Designing a minibinder against a DUF5689 domain-containing protein from Prevotellaceae

Target sequence: MNIKTTYLLLFAFVCALFSSCMNGDWDAPDFNGGAPYGNNSLTEQNVITIAELIKEYPNVFASTDQNKQIDKDIMIKGRITGNDVGGNIYKQVTLQDNTAAIIIAINEGGLNGYLAEGSEILVDLKGLYIGGYRKQPEIGAPYNGNSIGRMQKDIWAKHFKIIGSPDASVIQPIDFNTIKDTKLMDANCGKLVTLKDVTFKEADGKSTFTTGTSTGNAVNQELDGYGSNVVVRTSTYADFAAMTLPYDSEAKKKLKCDITGIATRYNSTWQILIRKTSDIVVKQ

Starting binder sequence: SLREEIKELMRRLRDEFIKKAVKYMNEKQKRAFEKILEETSEDDFEDTFDSIRENPEKGFDPNTENGKKLLAVFRKYRKQYRGLQPAWYRL

Predicted structure:
């Protein structure tokens, strides 16, 4: 077999391996008890729940965005429910345990490469900052004084440990209708949710997820049967940004869909962040 | 090795993205883009991409034809690069 034929067969083999994974359903890396990223020297010490963390730092819900440095020797543990894989979320991940959820803001691209959906991580909080971005709790670093922003990747690398293989089935999406009351927002903002059997207010066969007024390089889409305080927010850089809102042009009717995403808040508004194209399940 | 061949494929995708994206940039955007390429990791196309999207004066206006084309190029090549990244970590 000559060199050209060998390369052709190797290329075909590599392409065959990637064909099953190129549709956005790649299995997460398995690091067998030790990841090449983060601080594998961390051990569990003073682990609290995310709900207990938020209770300790009520400044996350202040009317004016505030940050505070965490000066206590405490840790949290949870699973990654959202990352940058779909290009809608970027330079952050969402962490959820059985009690609550929080954003971790990290000045690093390609987080999905090692913080896959369902990854369990231990986070050493001492020295990091916690604050609210329009009342959405976030761990990060100071931004423009009092606001919460992204920590630098060299800091992040010292403060986390990946625990075992990812399992996306552990954190199941909550039916959003059970938590949509704004009185429940403080306890539930940042959690993984599904909105079942919804139609988009602007679905007309031409409008896309990013048709309309852009703020912060993203567009809010409203849903039939919900108030303006519930929006699906999509970045113009997202994989699905140019996707038409579910609609049947022949029947001239909206198509129902199930939307899975992160139920973040912007003050008293739910901003649902779809994580990846497969979070959009069109019915019929 | 297979690892080296996947890394080479990732480099070719990044280079192809750069060539196609600059077609829709003016000279000011090209200079800003080159600075970002110098300041970000050569091995991580997503870090480069995220740095570009955070600079609005260098960003892409979705309401212009060139901006729409640049966004389409970025979405296409980011999606293809992302498909290779998990394979790299397994090797």

Every structure and effect described here comes from comparing computer predictions, and none was measured.

1. The starting binder is the baseline, and the first mutant is S41P/E46Q. S41 is a loop residue with no stable target contact. E46, in helix 3, rests against the target's G109 and G110, near the like charge of its D84. Could S41P/E46Q weaken the interaction? Yes, the prediction is that it does, so the baseline stays. Q46 keeps both glycine contacts, P41 makes none, and the binder's I6 picks up the target's V14. Removing a repulsion ought to help, so these contacts do not explain the decline. The proline may constrain the loop unfavourably, but it is not tested alone.

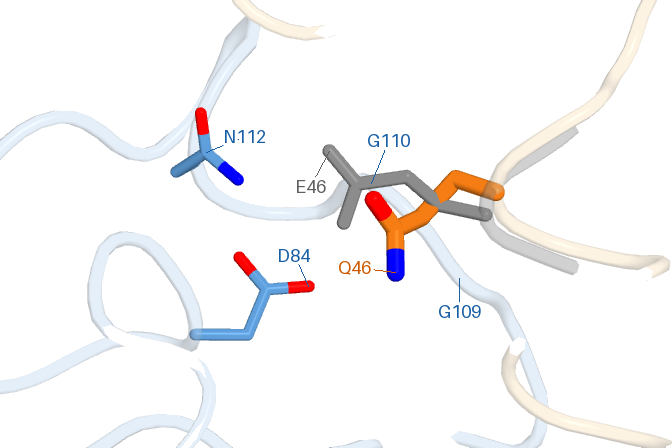
E46Q beside the target's D84, G109, G110 and N112, with the old side chain gray, the new one orange and target residues blue. In every panel, a dashed line is a polar contact in that particular model; the description keeps to bonds found in a majority of the models.

2. R53I/R78V replaces two arginines. R53, in helix 3, hydrogen-bonds to the target's S235 and G87 backbone and lies against its Y90 and Y237. R78, in helix 4, bonds to the backbone of the target's D84 and V85 and forms a salt bridge with its D239. How does the pair affect the thermodynamic favourability of binding? It is predicted to fall sharply. The mutant cannot be placed reliably on the target. Short hydrocarbon side chains cannot supply those polar bonds, a likely cause, though either change could be responsible.

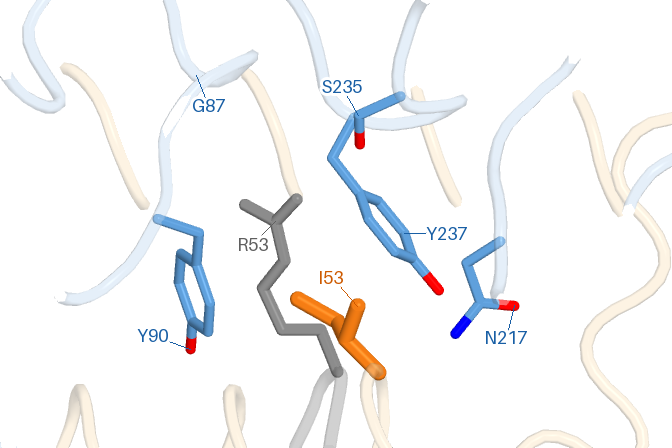
R53I with the target's G87, Y90, S235 and Y237.

3. In L2I/P62F/L71V, L2 of helix 1 is off the interface, the loop residue P62 touches the target's T236, and L71 of helix 4 meets both T236 and Y237. Should these changes go into an affinity-maturation round? No; they are predicted to undermine binding severely. No dependable bound structure emerges. Phenylalanine may crowd the loop and remove the rigidity that proline gives it, while valine has less reach than leucine and suits a helix less well.

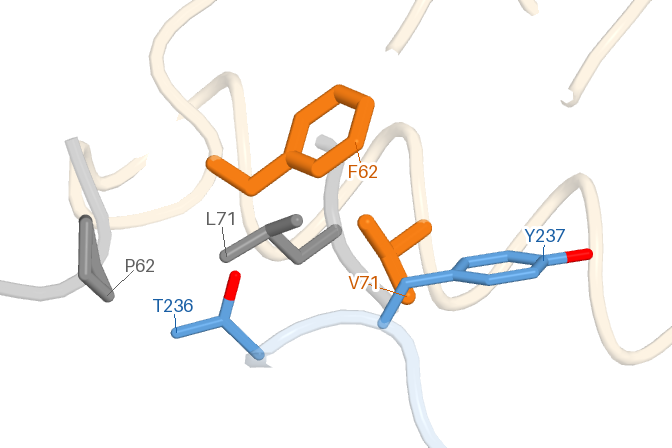
L71V and P62F near the target's T236 and Y237.

4. R53F/L84Y puts an aromatic ring in place of the arginine that lies against the target's Y90 and Y237 and bonds to its G87 and S235. It also changes the binder's L84, a helix 4 residue without a regular target contact. Should we expect a boost in binding? No, expect a steep decline. The binding mode becomes uncertain. As with isoleucine, a hydrophobic side chain at 53 probably cannot stand in for arginine's hydrogen bonds, although L84Y may contribute.

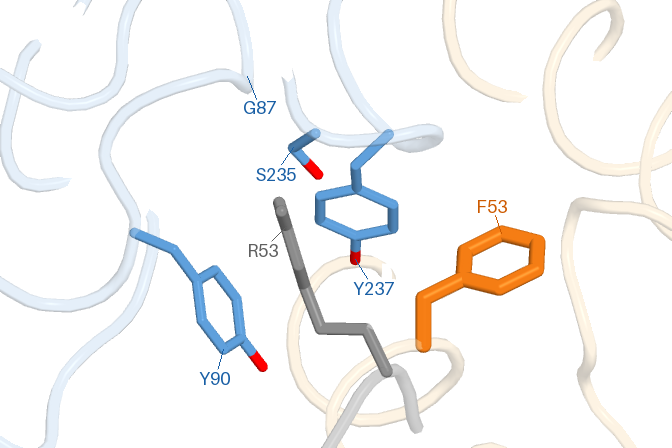
R53F among the target's G87, Y90, S235 and Y237.

5. E5Q/R75Y alters E5, in helix 1 and off the interface, and R75, which reaches from helix 4 to hydrogen-bond with the backbone of the target's T236. Which way does the predicted affinity move? A long way downward. No trustworthy complex is obtained. R75Y is the likelier cause, since a stiff ring may fit poorly where a flexible, positive side chain approaches the target's backbone near its acidic D239.

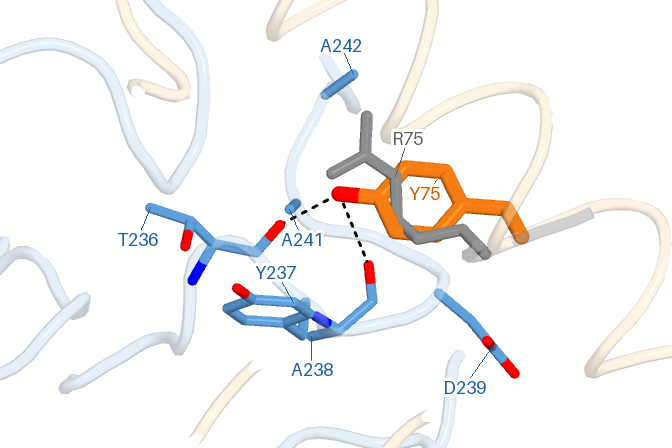
R75Y beside the target's T236, Y237, A238 and D239.

6. S51Q/E54D/R75P makes two changes in helix 3 and one in helix 4. S51 has no lasting contact, E54 leans on the target's Y90 and forms salt bridges with its K91 and R150, and R75 bonds to its T236 backbone. Might this mutant be expected to bind more poorly? Yes, far poorer binding is expected. Its position on the target is unresolved. Proline is likely to disrupt helix 4, and aspartate may be too short to keep the salt bridges.

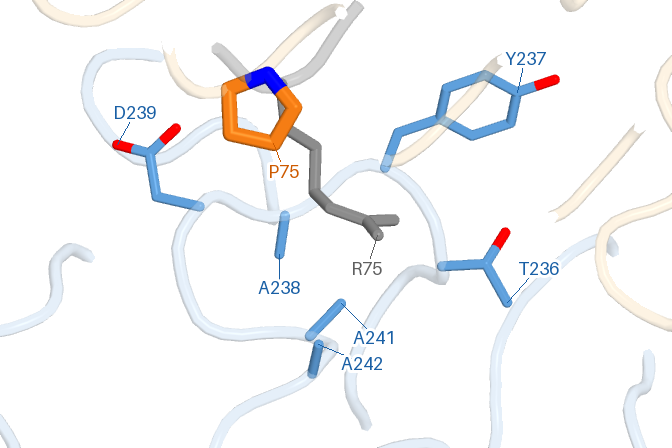
R75P, laid onto the baseline's pose, with the target's T236, Y237 and D239.

7. G83A/Y89W enlarges two residues of helix 4. G83 makes no consistent contact, while Y89 sits against the target's Y37 and G113. Could this weaken the interaction? Yes, the modelled interaction is weaker. A83 grazes the target's F13, and W89 meets its P36 and Y37 but leaves G113. The binder shifts, gaining contacts that include a salt bridge from its D47 to the target's K91, but R53 and R75 lose their bonds to the target's S235 and T236. The added bulk may favour a poorer overall fit.

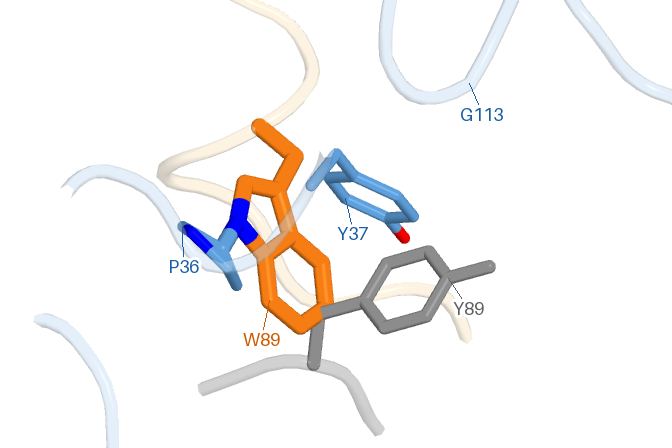
Y89W near the target's P36, Y37 and G113, with the old binder laid onto the new pose.

8. D47P/R75F/Y89E changes three contacting residues. D47, in helix 3, bonds to the backbone of the target's G109, R75 bonds to that of its T236, and Y89 covers its Y37 and G113. What happens to the thermodynamic favourability of binding? The computed favourability drops a great deal. No convincing bound arrangement is found. Proline may distort helix 3, phenylalanine cannot make arginine's bond, and glutamate trades a ring for a charge, so the causes cannot be separated.

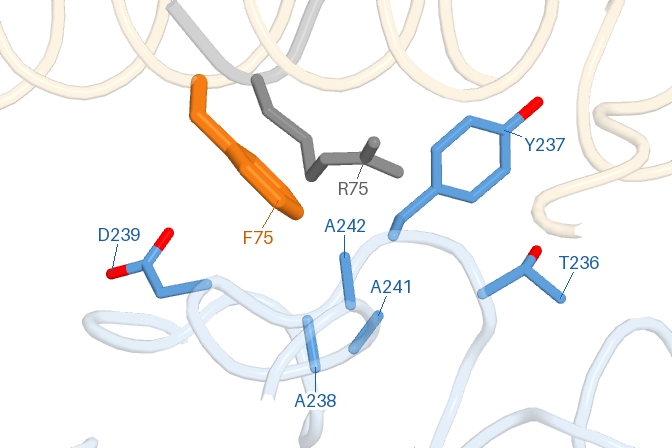
R75F with the target's T236, Y237, A238 and D239.

9. F74L/R82Y/R90K lies wholly in helix 4. F74 touches the target's Y237 and R90 its W26, while R82 rests on its V85, bonds to that residue's backbone and pairs with its D239. Should these changes go into affinity maturation? They are optional, as predicted binding is about the same, and the baseline is kept. L74 still reaches the target's Y237, Y82 moves to its G110 and N112, and K90 brushes its F31 and P36. The binder shifts and loses some contacts, but its I52 gains a hydrogen bond and packing with the target's Y237. Gains and losses may roughly cancel.

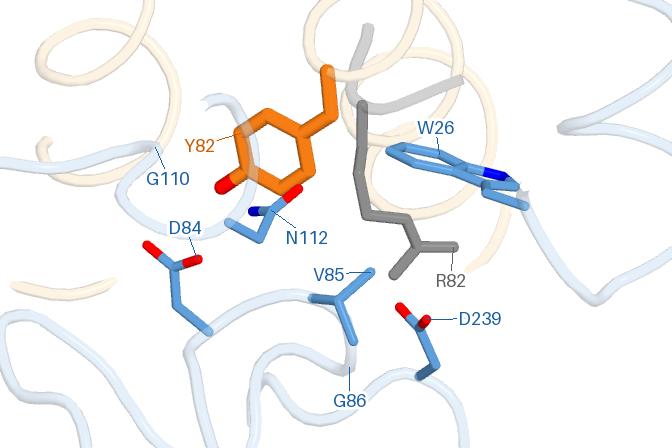
R82Y with the target's V85, G110, N112 and D239.

10. E38K/E46Q/N55M changes E38 in helix 2 and N55 in a loop, both off the interface, along with E46, which touches the target's G109 and G110 close to its D84. Should we expect a boost in binding? Yes, a boost is predicted, and this mutant becomes the baseline. Q46 keeps the glycine contacts without the repulsion, while K38 and M55 make no stable contact. As the binder shifts, its P62 reaches the target's A241 and its N63 bonds to the target's T208, though R75 loses its bond to T236. E46Q also appears in the weaker first mutant, so it cannot take the credit alone. The gain may come from reduced negative charge combined with a better seated loop.

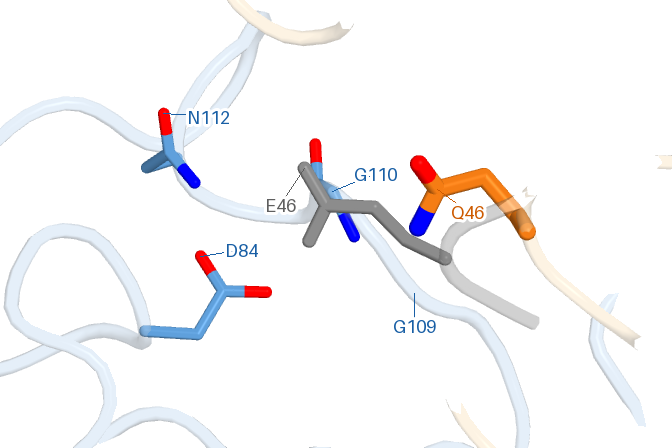
E46Q with the target's D84, G109, G110 and N112.

11. E39K/R78K changes E39, a helix 2 residue off the interface, and R78, which in the new baseline bonds to the backbone of the target's Y237 and pairs with its D239. In which direction does the predicted affinity move? Upward, and this mutant is the next baseline. K78 preserves the salt bridge and bonds to the backbone of the target's V85, while K39 has no direct partner. The binder's E54 gains a hydrogen bond to the target's Y90, and its K68 meets the target's A242. Unlike valine, lysine keeps the positive charge, which probably suits this site, but its effect is not separated from that of E39K.

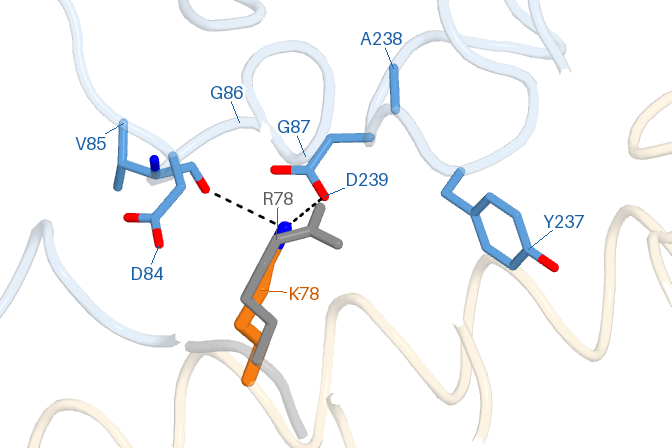
R78K near the target's V85, Y237 and D239.

12. In T40Y/D47G/Q85N, neither the loop residue T40 nor D47 has a steady contact in the current baseline. Q85, in helix 4, bonds to the backbone of the target's G110 and lies against its G113. Might this mutant be expected to bind more poorly? Yes, poorer binding is expected. N85 only skims the target's Y37 and G113, and Y40 and G47 contact nothing. The binder shifts, and its D50 loses a bond to the target's G109 backbone. Asparagine is probably too short, and glycine may loosen helix 3.

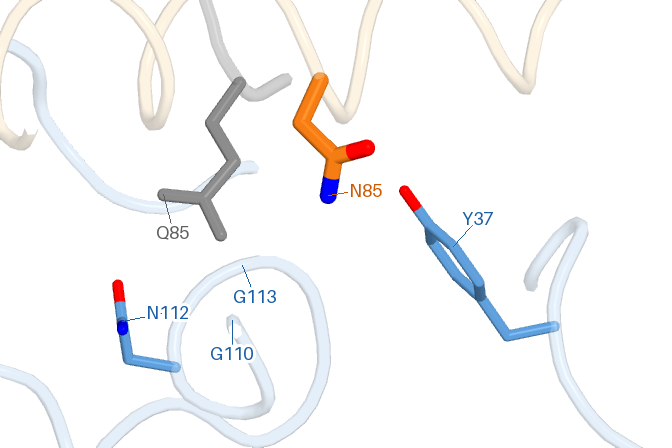
Q85N with the target's Y37, G110, N112 and G113.

13. E54D/R82N shortens two side chains. E54 lies against the target's Y90, hydrogen-bonds to it and pairs with its K91, whereas R82 by now only grazes the target's V85 and N112. Could this weaken the interaction? Yes, it is predicted to. N82 gains a hydrogen bond to the target's N112, but D54 loses every stable contact, and the binder's D50 and R53 lose their bonds to the target's G109 and G87. Aspartate has the same charge as glutamate, so reach is probably what is missing, in keeping with the sixth mutant.

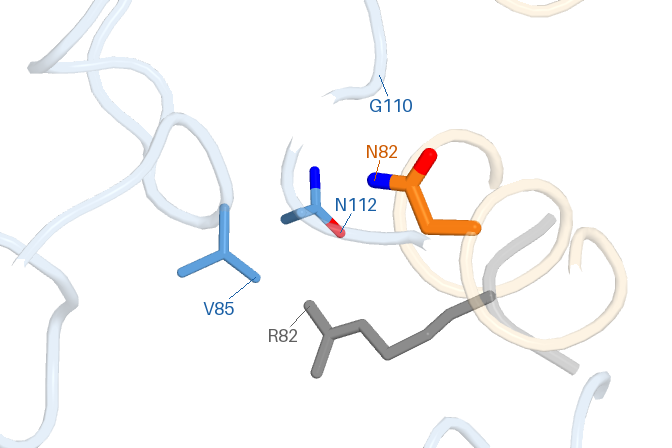
R82N beside the target's V85, G110 and N112.

14. L9K/N63K changes L9, in helix 1 and off the interface, and the loop residue N63, which hydrogen-bonds to the target's T208 and T210. How is the thermodynamic favourability of binding affected? It is predicted to go down steeply. K63 merely brushes the target's G212, and K9 makes no contact. The binder shifts, and although R82 regains its salt bridge to the target's D239, P62 and K68 leave the target's A241 and A242. Lysine probably cannot reproduce the compact amide's bonds, and a charge replacing leucine at 9 may also unsettle the binder's fold.

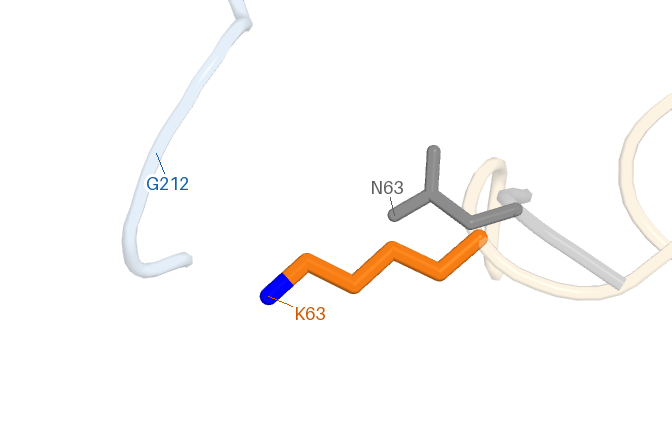
N63K near the target's G212, with the old binder laid onto the new pose.

The best design is the eleventh mutant, which carries E38K/E39K/E46Q/N55M/R78K. It has a confidently modelled interface and is predicted to bind far better than the starting binder.

Final binder sequence: SLREEIKELMRRLRDEFIKKAVKYMNEKQKRAFEKILKKTSEDDFQDTFDSIREMPEKGFDPNTENGKKLLAVFRKYKKQYRGLQPAWYRL

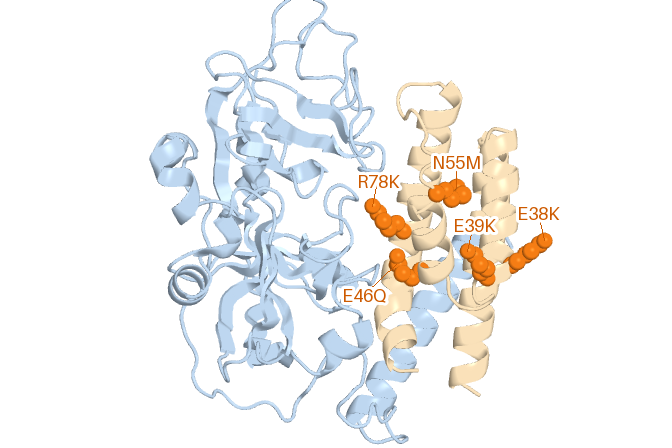
The whole final complex, with the target pale blue, the binder pale orange and the side chains that differ from the start as orange spheres.

The predictions favour a binder that engages this target with helices 3 and 4 and the loop between them, though every preference is inferred from changes made in groups. In helix 3, they favour arginine at 53, for the target's G87 backbone and the rings of its Y90 and Y237, and the full reach of glutamate at 54, for its Y90 and K91. The binder's D50 bonds to the target's G109, and neutral glutamine at 46 is compatible with the nearby D84. In the loop, F60 and P62 cover the target's T236, and a small amide at 63 suits its T208 and T210.

In helix 4, the predictions favour hydrophobic residues at 71 and 74 against the target's Y237, with arginine at 75 and lysine at 78 beside its D239. Glutamine at 85 and tyrosine at 89 reach the target's G110 and G113, while positions 74, 82 and 90 appear to allow some variation. The things to avoid are hydrophobic replacements at 53, 75 or 78, shorter side chains at 54 or 85, bulkier ones at 62, 63 or 89, and proline or glycine introduced into the contacting helices.